# Side chains at the interface: a minibinder for a DUF1330 protein

The starting design is an 85-residue minibinder directed at a DUF1330 domain-containing protein from Pseudomonadota. All structures and binding effects described here are computed, not measured.

Target sequence: MTAFFVSRIKVKDPAKMQDYAAATGPTIAGHKGALVLRGRAVQTLIGEDAGLHMTSVVQFPDIEALTAWFNSPEYQQHAGLRDEAGDMQFVVYQDPSA

Starting design: GLTMPEEIKEFVEKFFKDKAKIEVKIDGDTVTVTSDDKDEERMDDLFEDLKLELLFEVMEIDKDLNYRPRFKEEDGKLKVTAKKV

The binder's helix 2 lays K51, L52, L55, F56 and M59 across a surface formed by target helix and strand residues, while its E53 makes a salt bridge with target R40. The following loop and strand 3 line the target's helical stretch from A15 to A22, where binder R70 pairs with target D19. Each trial alters the running best, initially this design, and is compared with it.

## Trial 1: M59->I

Binder M59, on helix 2, touches target Q18, R38 and M54. With isoleucine here, predicted binding is reduced, and no reliable pose emerges. A shorter, branched side chain may fit this spot less well than flexible methionine.

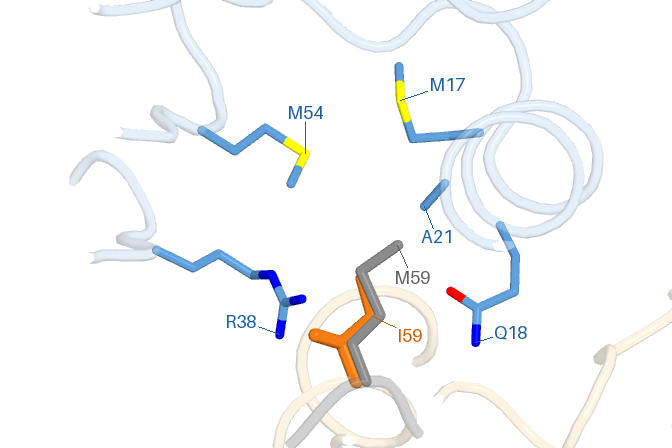
M59->I, with the old side chain gray, the new one orange, and target M17, Q18, A21, R38 and M54 blue. Throughout, dashed lines are the polar contacts of just the one model drawn; a bond that most other predictions lack is treated as absent in the text.

## Trial 2: K51->W and L55->N

On binder helix 2, K51 rests against target P14, and L55 nestles among target V11, P14, M17, Q18 and M54. The double change underperforms in silico. Its placement is uncertain. Polar asparagine in a largely nonpolar patch is a plausible cause, but the bulky tryptophan could also contribute.

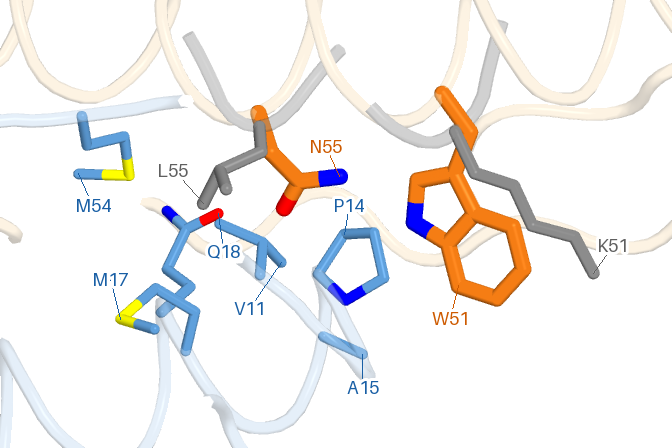
K51->W and L55->N beside target V11, P14, M17, Q18 and M54.

## Trial 3: L65->E

Binder loop residue L65 covers target A21 and A22. Glutamate is expected to reduce affinity. No dependable complex is predicted, perhaps because alanine methyl groups offer a charge nothing in return for the water it sheds.

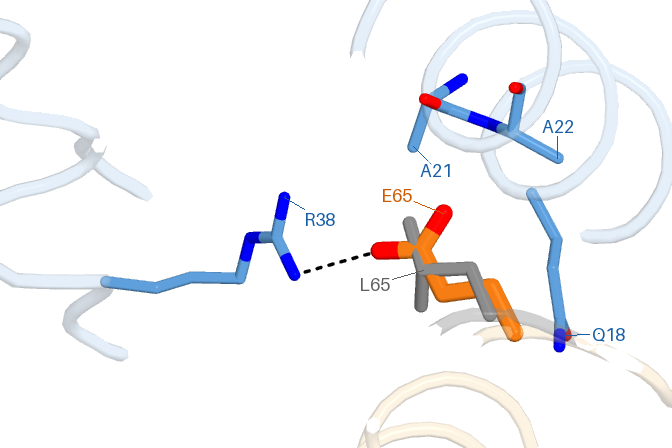
L65->E near target Q18, A21, A22 and R38.

## Trial 4: L65->F and Y67->F

Binder L65 contacts target A21 and A22, while Y67, on binder strand 3, only grazes target Q18. Predicted binding is improved, and both changes enter the running best.

Binder F65 reaches target Q18 as well as both alanines, and F67 makes a backbone hydrogen bond to that glutamine. Binder R68 trades target A22 for a salt bridge with target D19, while binder K51 and F56 lose target P14 and H53, respectively. Fuller engagement of the glutamine may explain the gain, though neither change can be credited alone.

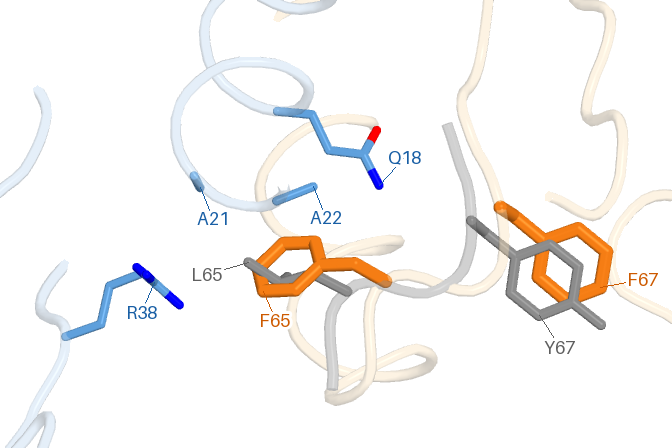
L65->F and Y67->F with target Q18, A21, A22 and R38.

## Trial 5: E53->I

Binder E53, on helix 2, pairs with target R40. Isoleucine brings a large predicted loss and leaves the binding geometry unresolved. A hydrocarbon cannot balance arginine's charge, so the missing salt bridge is probably part of the cost.

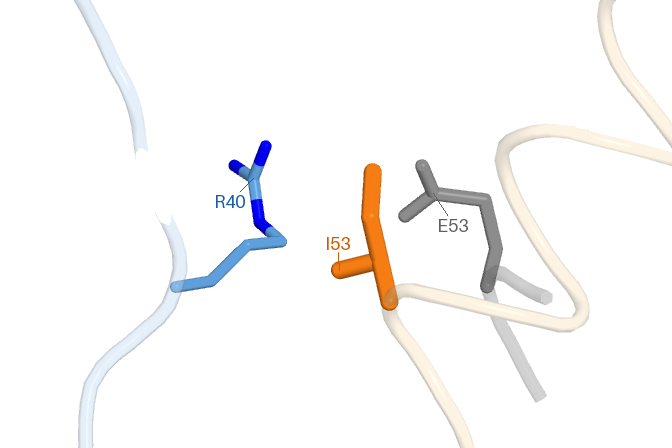
E53->I opposite target R40.

## Trial 6: F65->S

The ring of binder F65 lies over target Q18, A21 and A22. The serine variant underperforms in silico and cannot be placed reliably. Serine is probably too small and polar to cover this face of the target helix.

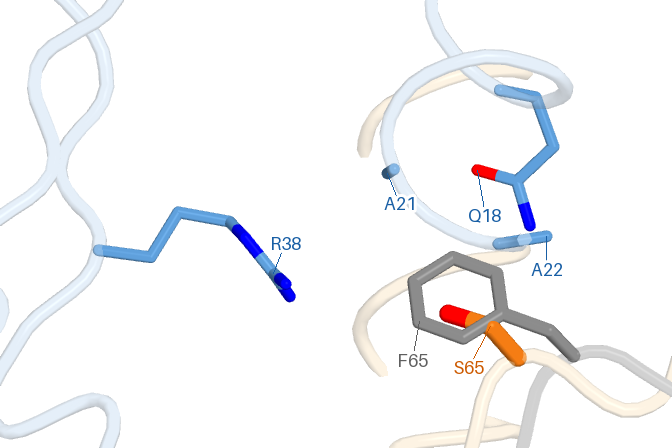
F65->S beside target Q18, A21, A22 and R38.

## Trial 7: F56->E

Binder F56, on helix 2, presses against target R40 and M54. Glutamate is expected to reduce affinity sharply, and no clear pose results. Although an acid could pair with arginine, this site seems to prefer a nonpolar ring against the arginine and methionine side chains.

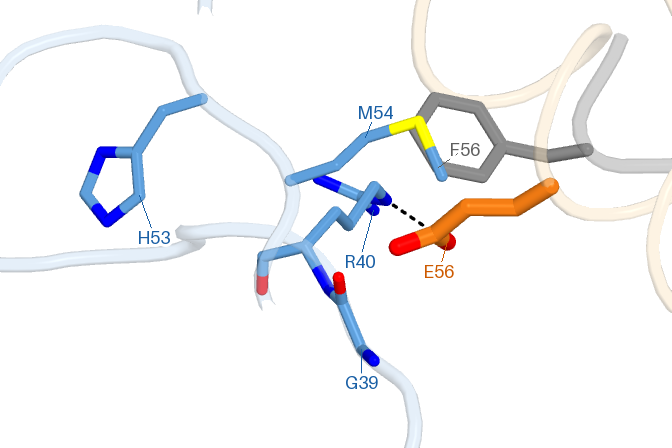
F56->E with target G39, R40, H53 and M54.

## Trial 8: E53->D

This change shortens the binder acid that pairs with target R40. Predicted binding is essentially unchanged, and the running best keeps E53. Aspartate preserves the salt bridge, while binder F56 gains target G39 and binder F71 loses target A15. Charge appears to matter more here than exact reach.

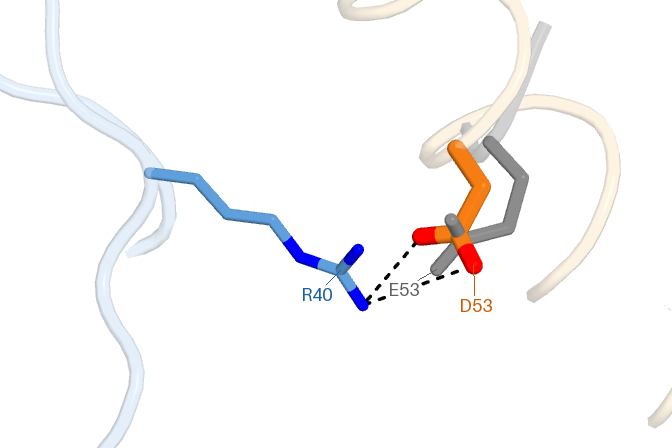
E53->D opposite target R40.

## Trial 9: E53->G and F65->I

Binder E53 pairs with target R40, and binder F65 covers target Q18, A21 and A22. Together the changes give a predicted loss, with no trustworthy pose. Glycine removes the charge and may loosen the helix, while isoleucine removes the loop's ring. Their effects cannot be separated.

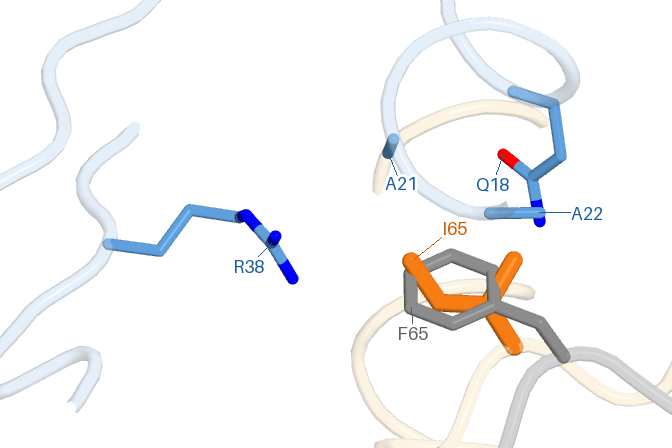
F65->I near target Q18, A21, A22 and R38.

## Trial 10: E7->H and A82->L

Binder E7, on helix 1, and A82, on strand 4, make no lasting contact with the target. The variant outperforms the running best in silico by a wide margin, and both changes are carried forward.

Neither new residue engages the target consistently, so contacts do not explain the result. An effect on the binder's own fold is possible, but remains a guess.

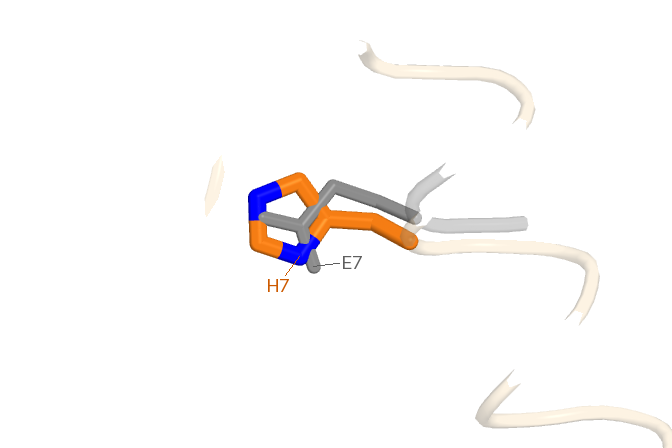
E7->H, with no target residue close enough to draw.

## Trial 11: L52->F and R70->N

Binder L52, on helix 2, touches target V11 and H53, while R70, on binder strand 3, pairs with target D19. Predicted binding is greatly reduced, and the arrangement of the complex is uncertain. Phenylalanine may crowd its site, neutral asparagine cannot keep the salt bridge, and either could be responsible.

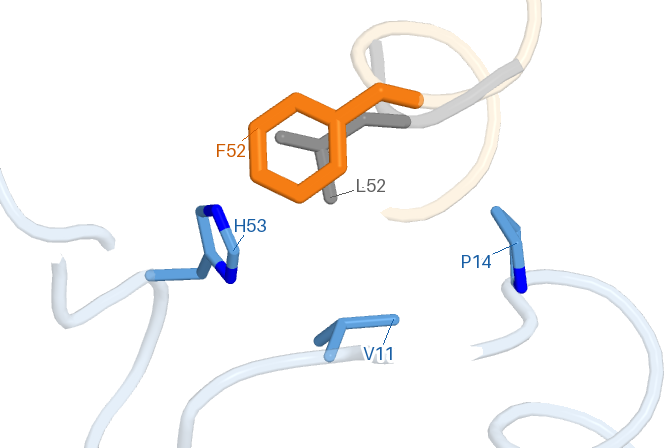
L52->F beside target V11, P14 and H53.

## Trial 12: D64->N and F65->L

In the binder loop, D64 has no regular target partner, while F65 spans target Q18, A21 and A22. The result is a large predicted loss. Binder N64 also lacks a partner, L65 keeps only the alanines, and binder M59 loses a contact it has with target M17 in the running best. Reduced coverage or the loop's altered charge may be to blame.

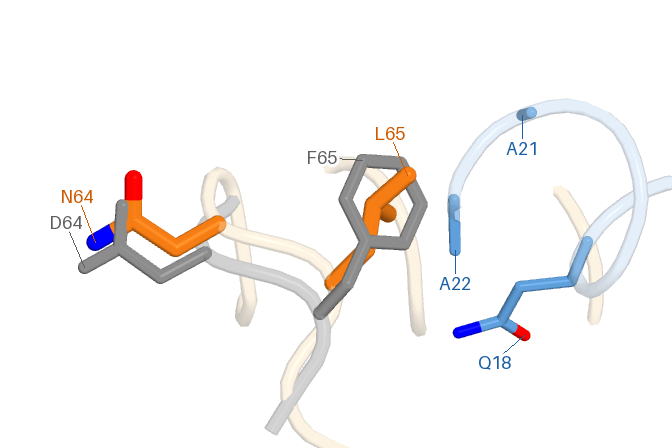
D64->N and F65->L with target Q18, A21 and A22.

## Trial 13: L52->V

Binder L52 sits against target V11 and H53. Valine is expected to reduce affinity substantially. It retains target H53 but no longer reaches V11, and binder M59 loses target M17. Leucine's extra length seems necessary to span both partners.

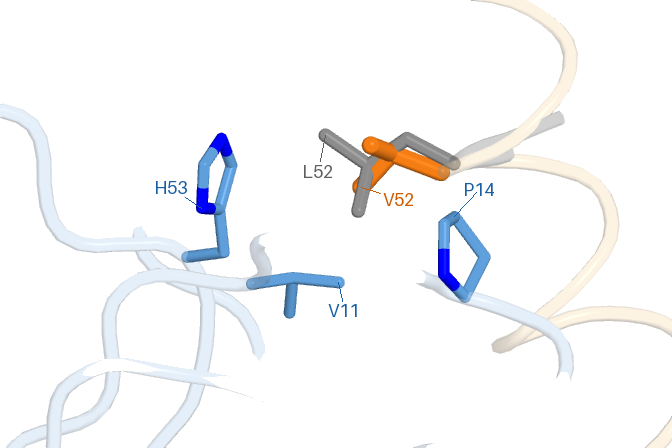
L52->V near target V11, P14 and H53.

## Trial 14: E48->D and F65->L

Binder E48, on helix 2, has no persistent target contact, whereas F65 meets target Q18, A21 and A22. This pair underperforms in silico. Binder D48 remains unengaged, L65 again misses target Q18, and binder M59 loses target M17. Two losses sharing F65->L suggest that the ring matters, although neither isolates it.

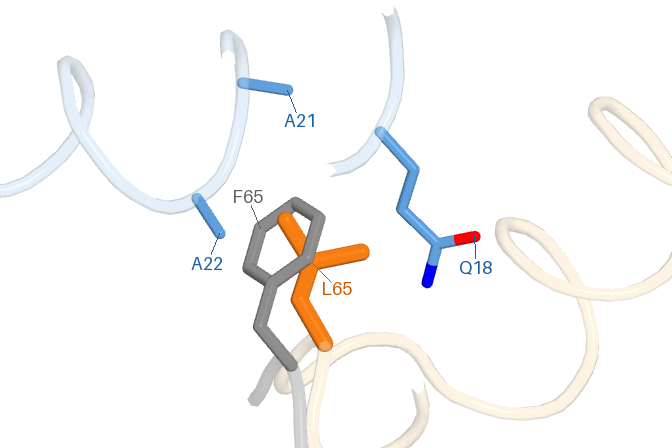
F65->L beside target Q18, A21 and A22.

## Trial 15: F56->Y and R70->N

Binder F56 leans on target R40 and M54, and binder R70 pairs with target D19. Predicted binding is strongly reduced, with no dependable pose to inspect. The added hydroxyl may be hard to accommodate, but losing the arginine's charge could equally account for the result.

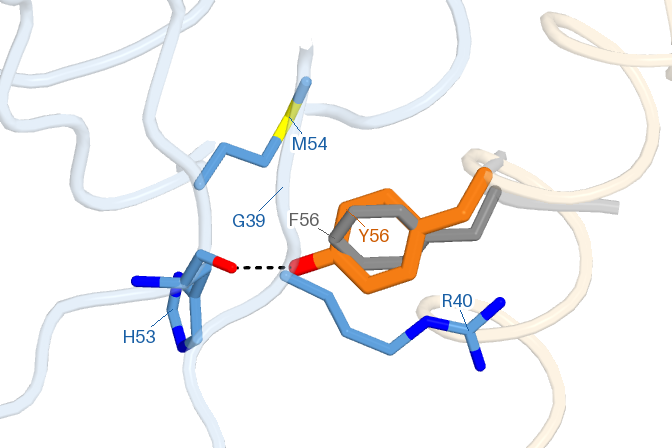
F56->Y with target G39, R40, H53 and M54.

## Trial 16: D62->H

Binder loop residue D62 only brushes target Q18. Histidine causes a large predicted loss and leaves the pose in doubt. So slight a contact does not explain this; aspartate may instead help shape the loop or supply a useful charge.

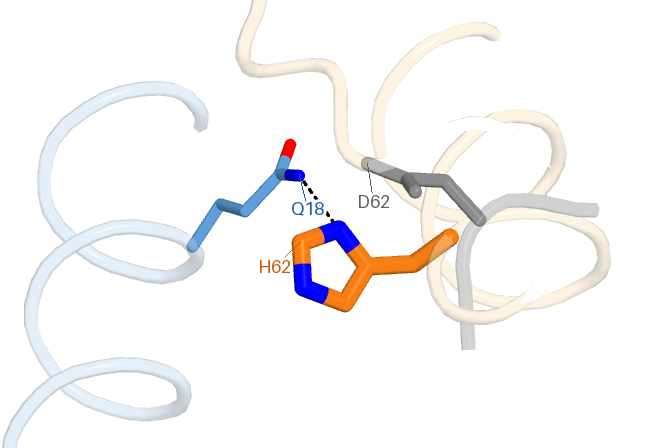
D62->H near target Q18.

## Trial 17: F65->Y and R70->Y

Binder F65 covers target Q18, A21 and A22, and binder R70 forms the salt bridge with target D19. The variant underperforms markedly in silico.

Binder Y65 keeps the ring's contacts and adds a hydrogen bond to target R38, while binder Y70 settles against target A15. Binder M59, R68 and F71 gain packing with target M54, D19 and P14, respectively. These additions apparently fail to offset the lost salt bridge, a cost of burying the hydroxyl at position 65, or both.

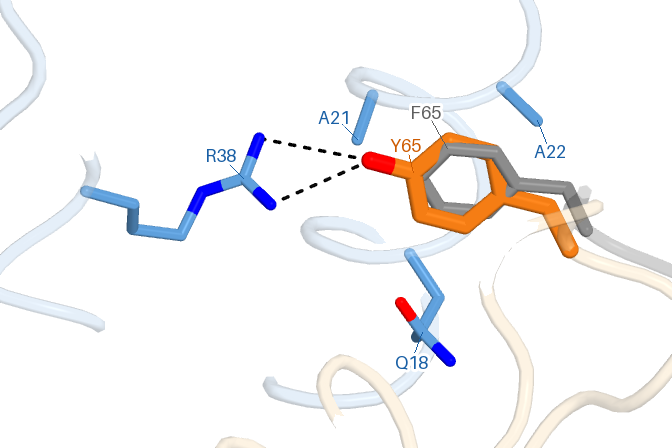
F65->Y beside target Q18, A21, A22 and R38.

## Trial 18: P69->I

Binder P69, on strand 3, rests against target Q18. Isoleucine is expected to enhance affinity greatly, and it joins the running best.

Binder I69 touches target A15 and Q18 and makes a backbone hydrogen bond to the latter. Binder M59 shifts from target M17 and Q18 to M54. Proline lacks a backbone NH, whereas isoleucine has one and favors strands, so backbone bonding and added packing probably both help.

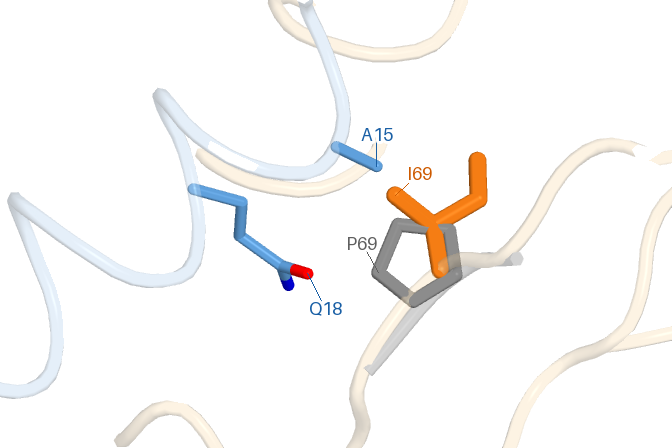
P69->I with target A15 and Q18.

## The final design and what the target wants

The best design overall comes from trial 18. It carries E7->H, L65->F, Y67->F, P69->I and A82->L, and it far outperforms the start in silico, with a confidently predicted interface.

Final design: GLTMPEHIKEFVEKFFKDKAKIEVKIDGDTVTVTSDDKDEERMDDLFEDLKLELLFEVMEIDKDFNFRIRFKEEDGKLKVTLKKV

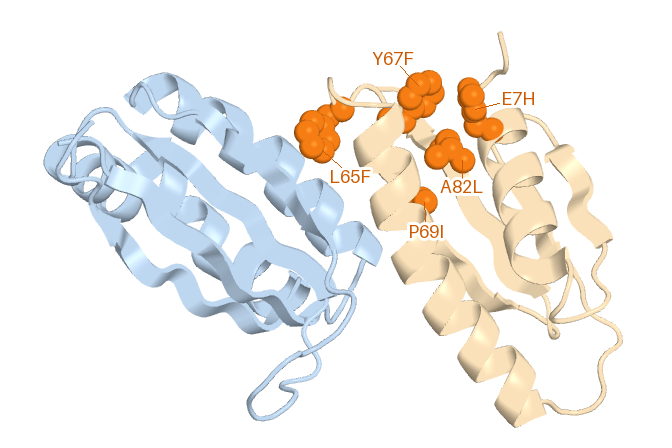
The final complex, with the target pale blue, the binder pale orange, and side chains that differ from the start as orange spheres.

The predictions favor a nonpolar face on binder helix 2, set against the target surface around V11, P14, H53 and M54: leucine at 52 and 55, phenylalanine at 56 and flexible methionine at 59. Salt bridges complement this packing. Either acid at binder position 53 suits target R40, and arginine at 70 suits target D19, although that arginine is only ever replaced alongside another change.

Along the target helix, the predictions favor surrounding Q18. Binder F65 covers it and the nearby alanines, F67 and I69 make backbone hydrogen bonds to it, and binder I69 and F71 cover target A15. Binder D62 and the H7 and L82 pair are also favored, for reasons the contacts leave open.

The predictions argue against putting polar side chains at the nonpolar positions, replacing binder L52 or M59 with shorter branched residues, removing either salt bridge, or keeping proline at 69. Extra contacts alone do not guarantee better predicted binding.